User: The target is the thiosulfate sulfurtransferase GlpE.

Target sequence: MNFTRISVEEAAELIRENPGTVQIADIRDDESFETRHIDSAVHLHNSNLPEFLEQGNLEEPLLVYCYHGNMSQSAAAFFAEQGFKQAFSIDGGFEAWELLKQQA

Starting nanobody, numbered sequentially: EVQLVESGGGVVQPGGSLRLSCAASGFTFSDSFMYWYRQAAGIERELIASISSRGRIRYVDSVKGRFTISRDNSENTMYLQMNSLRAEDTGLYYCAKLYLDSSGRLIFGALRYYWGQGTLVTVSS

Computed backbone of the complex, before any changes:
């Protein structure tokens, strides 16, 4: 299986169209996540990755993001291999997400 | 020391069955996500099945309905029952687990697995 790159505009639309069902994973460092993150995002780290894999819904979209959209591609590829049918990496990462939200 | 030892491979005719075992030691097996991979000659290893610590099972499409993964936590052993075997199922079969350093940062591009040595399955007439 393979992952899909998605723009911040497309990610925002996906969340809006699928309220309560889109899964969002933040792979940035602790301080970045605690300062600000996408609403409802789960912060992934070594200690909770097994639980995330256990509880994840393979049939629903999973959006993965990092700071700028590079490292999240490797994460999305990993989740696609694990069986997530719609694994997405957000192009531009949290930086692009914040710019989009400031313009709205 | 983490050890994974596969067994149960052999030569079988198309349509036949084999049961693979993965004996695990050196970690808390009951808490671990476990995987079966296979590798045909000249090809990258491919994930074929996984089983979570709580028994959640996943298969790739090419084996779904033919292979059954299971685990016995009291024996620290994972199994792969392979039915309706085909020539394209020929290869080395590996059990695997993720290495997750509790003190390390999660970096998906550098994820590492522990691997067994593999057990050979040959499907031929």
């Amino acid at each position: 299986m393979n992952f899909t790159r998605i723009s911040v505009e497309e990610a925002a639309e996906l969340i809006r169209e699928n309220p309560g069902t889109v899964q969002i994973a933040d792979i940035r460092d602790d301080e970045s996540f605690e300062t600000r993150h996408i609403d409802s995002a789960v912060h992934l780290h070594n200690s909770n990755l097994p639980e995330f894999l256990e509880q994840g819904n393979l049939e629903e979209p999973l959006l993965v993001y990092c700071y700028h959209g590079n490292m999240s591609q490797s994460a999305a590829a990993f989740f696609a291999e694990q069986g997530f049918k719609q694994a997405f990496s957000i192009d531009g990462g949290f930086e692009a997400w914040e710019l989009l939200k400031q313009q709205a | 020391e983490v050890q994974l030892v596969e067994s149960g491979g052999g030569v079988v005719q198309p349509g036949g069955s084999l049961r693979l075992s993965c004996a695990a030691s050196g970690f808390t097996f009951s808490d671990s996500f476990m995987y079966w991979y296979r590798q045909a000659a000249g090809i990258e290893r491919e994930l074929i099945a996984s089983i979570s610590s709580r028994g959640r099972i996943r298969y790739v499409d090419s084996v779904k309905g033919r292979f059954t993964i299971s685990r016995d936590n009291s024996e620290n052993t994972m199994y792969l029952q392979m039915n309706s075997l085909r020539a394209e199922d020929t290869g080395l079969y590996y059990c695997a687990k993720l290495y997750l350093d509790s003190s390390g940062r999660l970096i998906f591009g550098a994820l590492r697995y522990y691997w067994g040595q593999g057990t050979l399955v040959t499907v031929s007439s």

All structures and binding effects here, however plausible, are computed rather than measured.

What comes of changing the binder's tyrosine 35 to histidine, serine 52 to tyrosine and aspartate 101 to asparagine?

Model: The original residues hydrogen-bond to target Gln82, Glu54 and Asn46, respectively. This variant ranks far lower. Asn101 keeps its backbone bond, but His35 only grazes Gln82, and Tyr52 bonds there instead of to Glu54. Disrupting those two bonds probably hurts.

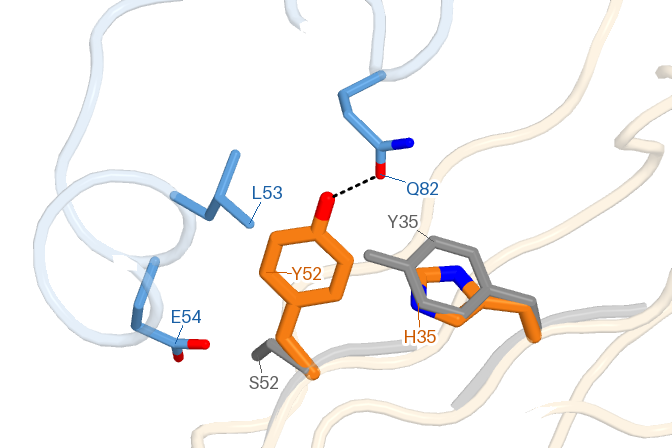
Serine 52 to tyrosine and tyrosine 35 to histidine, old side chains gray and new orange, with target Leu53, Glu54 and Gln82 blue. Dashes in these pictures mark polar contacts in a single prediction; the description keeps to bonds found in a majority of the models.

User: Tyrosine 35 to lysine and leucine 111 to methionine?

Model: Tyr35 bonds to target Gln82, and Leu111 rests on target Phe78. The pair ranks far lower, with no reliable binding pose. Flexible side chains may replace these contacts poorly.

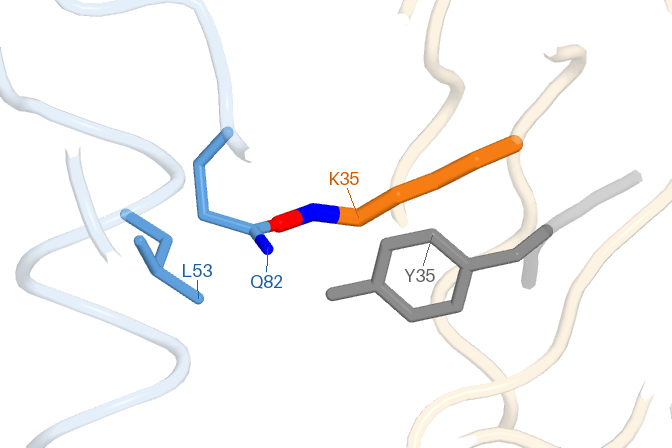
Tyrosine 35 to lysine, near target Leu53 and Gln82.

User: Serine 52 to glycine, arginine 54 to threonine and arginine 56 to glutamate?

Model: All three contact target Glu54. The ranking is essentially unchanged. Gly52 and Glu56 hardly reach it, but Thr54 bonds to it and binder Arg58 to target Gly56, perhaps compensating.

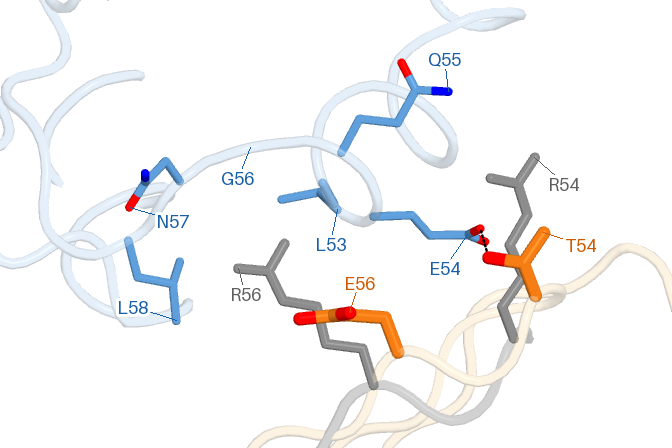
Arginine 56 to glutamate and arginine 54 to threonine, along target Leu53 through Leu58.

User: Arginine 54 to lysine and arginine 105 to aspartate?

Model: Arg54 lies against target Glu54, while Arg105 brushes target Ile27, Asn46 and Tyr67. The result ranks far lower. Lys54 nearly loses contact, and Asp105, despite a backbone bond to Asn46, may be repelled by nearby target aspartates.

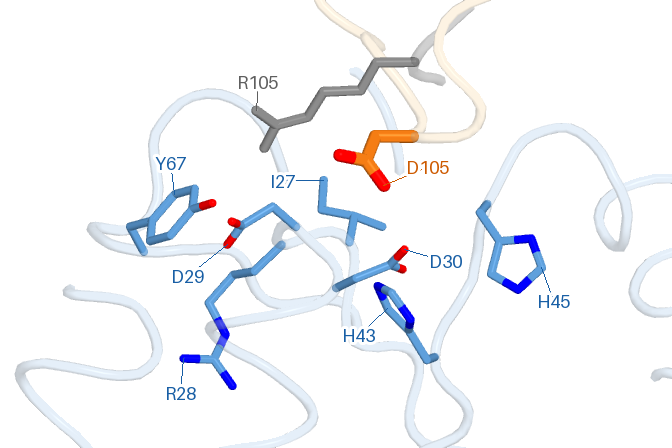
Arginine 105 to aspartate, near target Ile27, Asp29, Asp30 and Tyr67.

User: Arginine 105 to tryptophan and leucine 106 to histidine?

Model: Arg105 makes little contact, whereas Leu106 nestles against target Leu44, His45, Asn46 and Leu49. This ranks far lower. Trp105 skims Asn46 and His106 shifts to target Met71, suggesting that polar histidine fits leucine's site poorly.

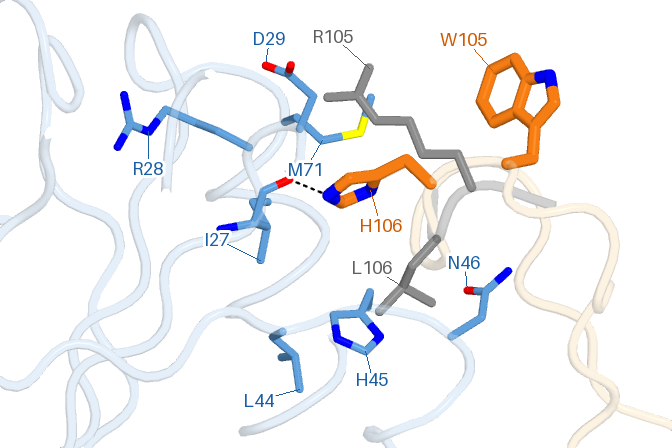
Leucine 106 to histidine and arginine 105 to tryptophan, near target Leu44, Asn46 and Met71.

User: Arginine 54 to histidine and leucine 111 to phenylalanine?

Model: The originals touch target Glu54 and Phe78, respectively. The variant ranks lower. His54 still meets Glu54, but Phe111 finds no stable contact, so lost hydrophobic packing may be responsible.

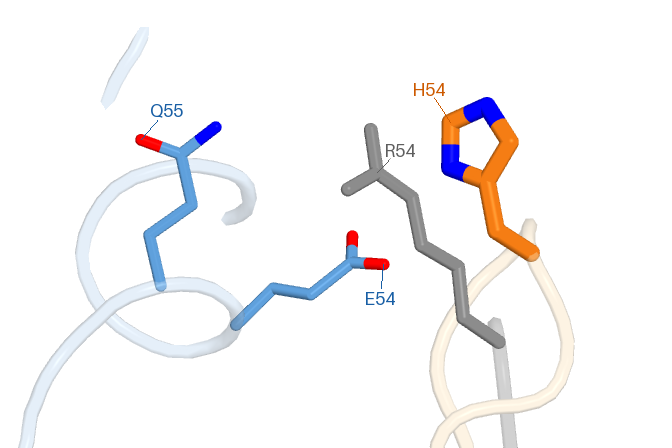
Arginine 54 to histidine, beside target Glu54 and Gln55.

User: Leucine 98 to asparagine, leucine 106 to tryptophan and phenylalanine 108 to tryptophan?

Model: These cover a hydrophobic target patch including Ile27, Leu49, Phe78 and Phe79. The combination ranks far lower and yields no dependable pose. Two larger rings may crowd the patch, while asparagine offers it less nonpolar surface.

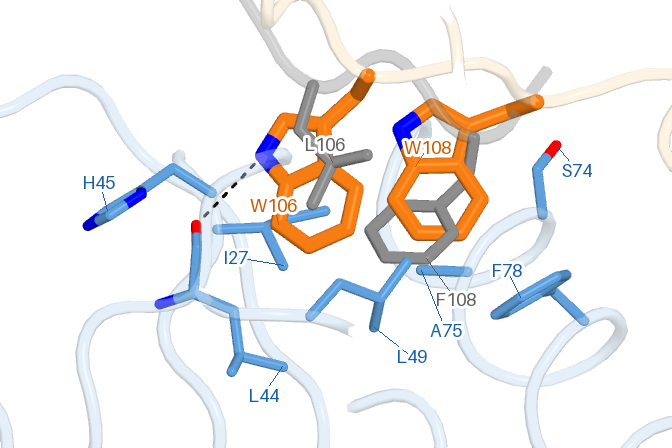
Phenylalanine 108 and leucine 106 to tryptophan, near target Ile27, Leu49 and Phe78.

User: Tyrosine 35 to serine, arginine 56 to asparagine and aspartate 101 to glutamine?

Model: Their hydrogen-bond partners on the target are Gln82, the Glu54 and Gly56 backbone, and Asn46. This one ranks lower. Asn56 bonds to Glu54, but Ser35 loses Gln82 and Gln101 scarcely meets Asn46, losses that probably outweigh new bonds from binder Arg58.

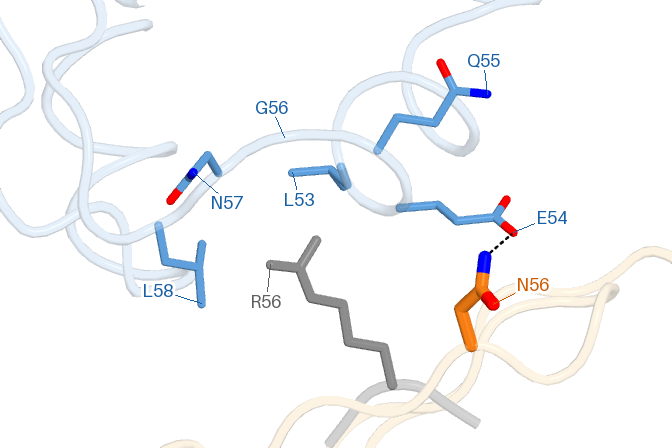
Arginine 56 to asparagine, near target Glu54 and Gly56.

User: Phenylalanine 33 to glutamate and arginine 105 to aspartate?

Model: Phe33 covers target Leu53 and Glu54; Arg105 is peripheral. The variant ranks far lower, and its placement is uncertain. Added negative charge plausibly suits these acidic surroundings badly.

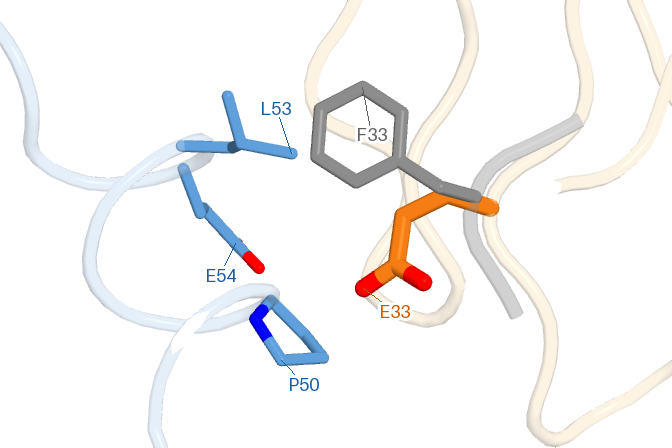
Phenylalanine 33 to glutamate, near target Pro50, Leu53 and Glu54.

User: Arginine 54 to tyrosine and phenylalanine 108 to leucine?

Model: Arg54 meets target Glu54, and Phe108 fills the hydrophobic patch. These changes rank far lower, leaving no trustworthy pose. Leucine may underfill the patch, though the lost charge could also matter.

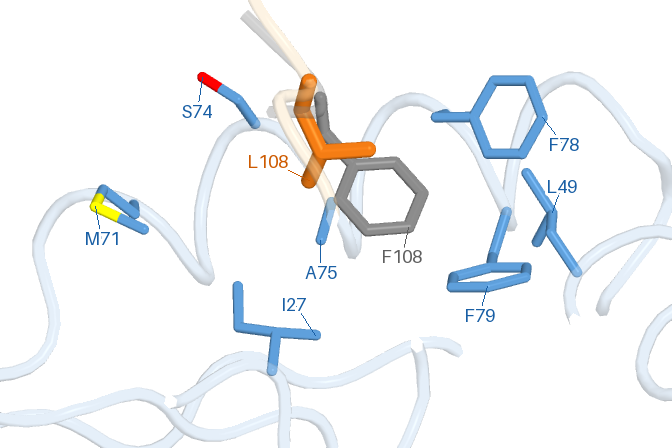
Phenylalanine 108 to leucine, among target Ile27, Leu49, Phe78 and Phe79.

User: Arginine 56 to lysine, glycine 104 to isoleucine and arginine 105 to proline?

Model: Arg56 bonds to the target backbone and Gly104 to target Asn46, which Arg105 grazes. This variant ranks higher and becomes the parent. The bonds persist, and Lys56 adds packing against target Glu54. Ile104 and Pro105 may stiffen their loop, though no single change can be credited.

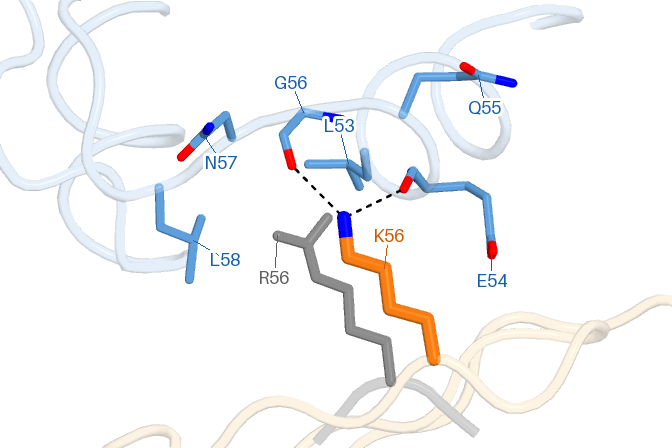
Arginine 56 to lysine, near target Glu54 and Gly56.

User: Lysine 56 to asparagine and leucine 98 to tryptophan?

Model: Lys56 holds target Glu54 and Gly56; Leu98 touches target Phe78. Against the new parent, this ranks far lower. Asn56 loses Gly56. Trp98 gains contacts, but binder Leu100 and Leu106 lose some, suggesting crowding.

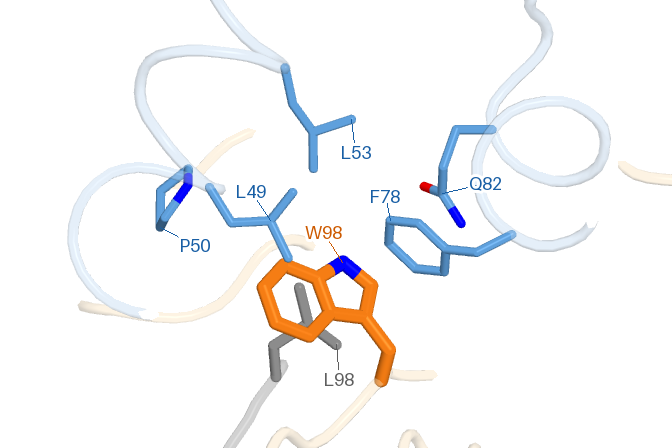
Leucine 98 to tryptophan, near target Leu49, Leu53 and Phe78.

User: Serine 53 to arginine, lysine 56 to tryptophan and serine 102 to tyrosine?

Model: Both serines only skim the target, while Lys56 bonds to its backbone. The trio ranks lower. Arg53 stays marginal, Tyr102 meets target Asn46 and Ser47, and Trp56 leans on target Glu54 without lysine's bonds, a possible cost.

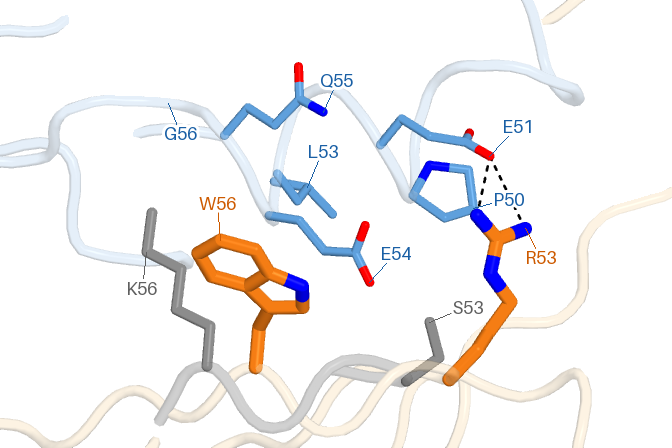
Lysine 56 to tryptophan and serine 53 to arginine, near target Glu51, Glu54 and Gly56.

User: Isoleucine 57 to alanine and tyrosine 99 to arginine?

Model: Neither touches the target consistently. The variant ranks higher and is the new parent. The replacements make no lasting contact either, but binder Arg112 now bonds to target Asn46 and nearby packing shifts. The contacts leave the gain largely unexplained.

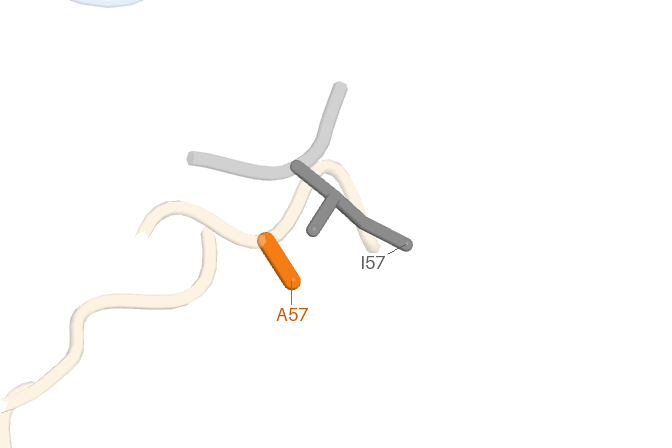
Isoleucine 57 to alanine, with no target residue close enough to show.

User: Leucine 106 to arginine, phenylalanine 108 to tyrosine and arginine 112 to asparagine?

Model: All three sit on the hydrophobic patch, with Arg112 also bonding to target Asn46. The result ranks far lower. Arg106 moves to target Met71, Tyr108 leaves target Phe78, and Asn112 disengages. The patch probably disfavors polar groups in place of leucine and phenylalanine.

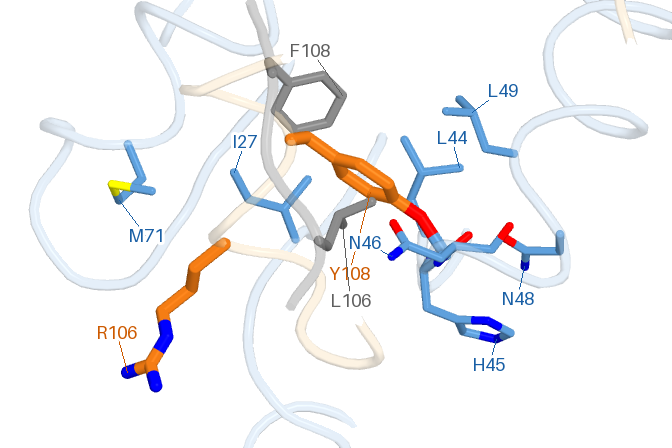
Phenylalanine 108 to tyrosine and leucine 106 to arginine, near target Ile27, Leu44, Leu49 and Met71.

User: Leucine 98 to valine, serine 102 to glycine and tyrosine 113 to serine?

Model: Leu98 now touches target Leu49, Tyr113 bonds to target Gln82, and Ser102 has no regular partner. This ranks far lower, without a convincing pose. The shorter side chains may not reach.

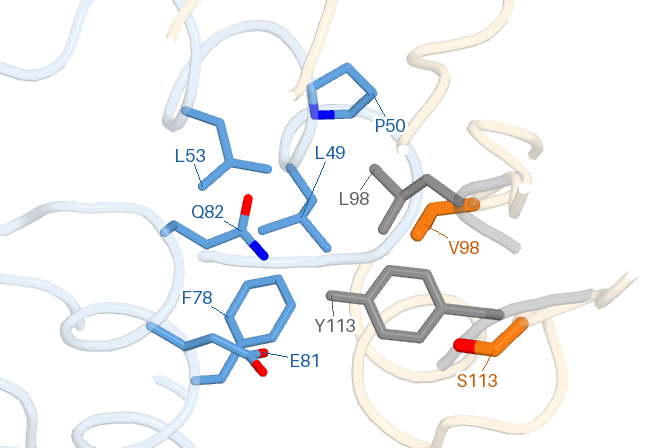
Leucine 98 to valine and tyrosine 113 to serine, overlaid on the parent's pose near target Leu49, Phe78 and Gln82.

User: Leucine 100 to phenylalanine, aspartate 101 to threonine and arginine 112 to leucine?

Model: Leu100 touches target Leu49 and Pro50; the others bond to target Asn46. The variant ranks lower. Thr101 keeps its backbone bond, but Phe100 loses Leu49 and Leu112 packs without bonding. Poorer packing around Leu49 may contribute.

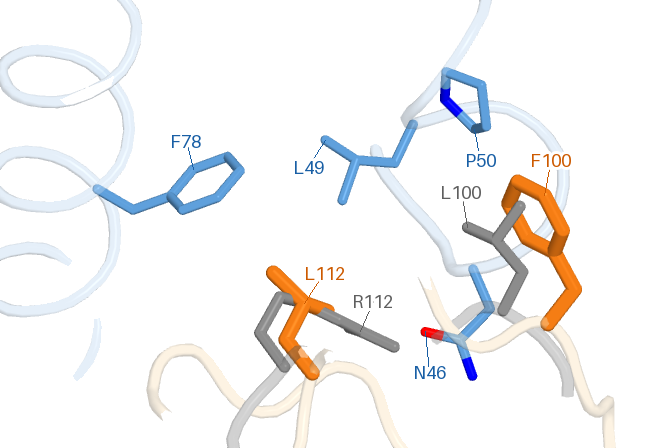
Arginine 112 to leucine and leucine 100 to phenylalanine, near target Asn46, Leu49, Pro50 and Phe78.

User: Serine 102 to proline, glycine 109 to alanine and arginine 112 to glutamate?

Model: Only Arg112 has steady target contacts, with Asn46, Leu49 and Phe78. The variant ranks higher and becomes the parent. Glu112 gives those up, while Pro102 and Ala109 merely brush the target. A stiffer loop may help, as may new contacts from binder Phe33, Leu47 and Arg58.

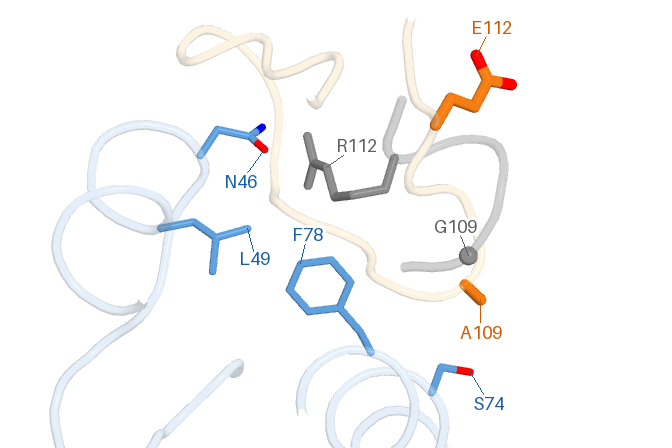
Arginine 112 to glutamate and glycine 109 to alanine, near target Asn46, Leu49, Ser74 and Phe78.

User: Which design ranks highest overall?

Model: This latest parent, which ranks far higher than the start and has a confidently predicted interface. It carries Lys56, Ala57, Arg99, Pro102, Ile104, Pro105, Ala109 and Glu112.

Its sequence: EVQLVESGGGVVQPGGSLRLSCAASGFTFSDSFMYWYRQAAGIERELIASISSRGKARYVDSVKGRFTISRDNSENTMYLQMNSLRAEDTGLYYCAKLRLDPSIPLIFAALEYYWGQGTLVTVSS

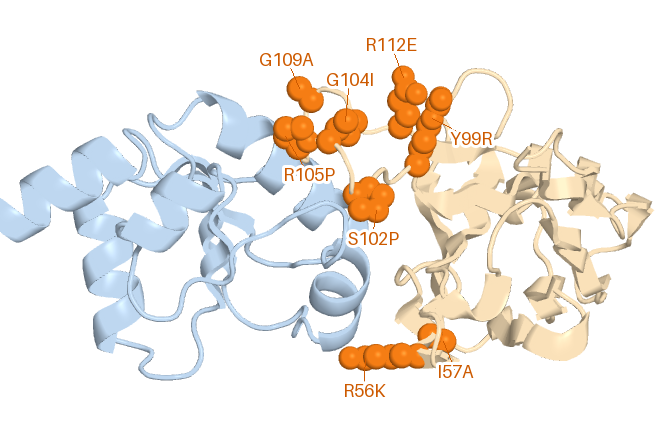
The final complex, target pale blue and binder pale orange, with changed side chains as orange spheres.

User: What does this target want from a binder?

Model: The predictions favor closely fitting nonpolar side chains, binder Leu98, Leu100, Leu106, Phe108 and Leu111, over the patch around target Leu49 and Phe78, with binder Phe33 on target Leu53.

Around these, they favor binder Tyr35, Tyr37 and Tyr113 hydrogen-bonding to target Glu81 or Gln82, and binder Ser52, Arg54, Lys56 and Arg58 offering donors or positive charge from target Glu51 to Gly56. Binder positions 101 and 104 hold target Asn46 through their backbones, in a loop where stiffening may help.

Variants that resize the hydrophobic residues, make them polar or replace binder Tyr35 all rank lower, as do those with aspartate at binder position 105. Because the changes come in groups, each individual preference remains an inference.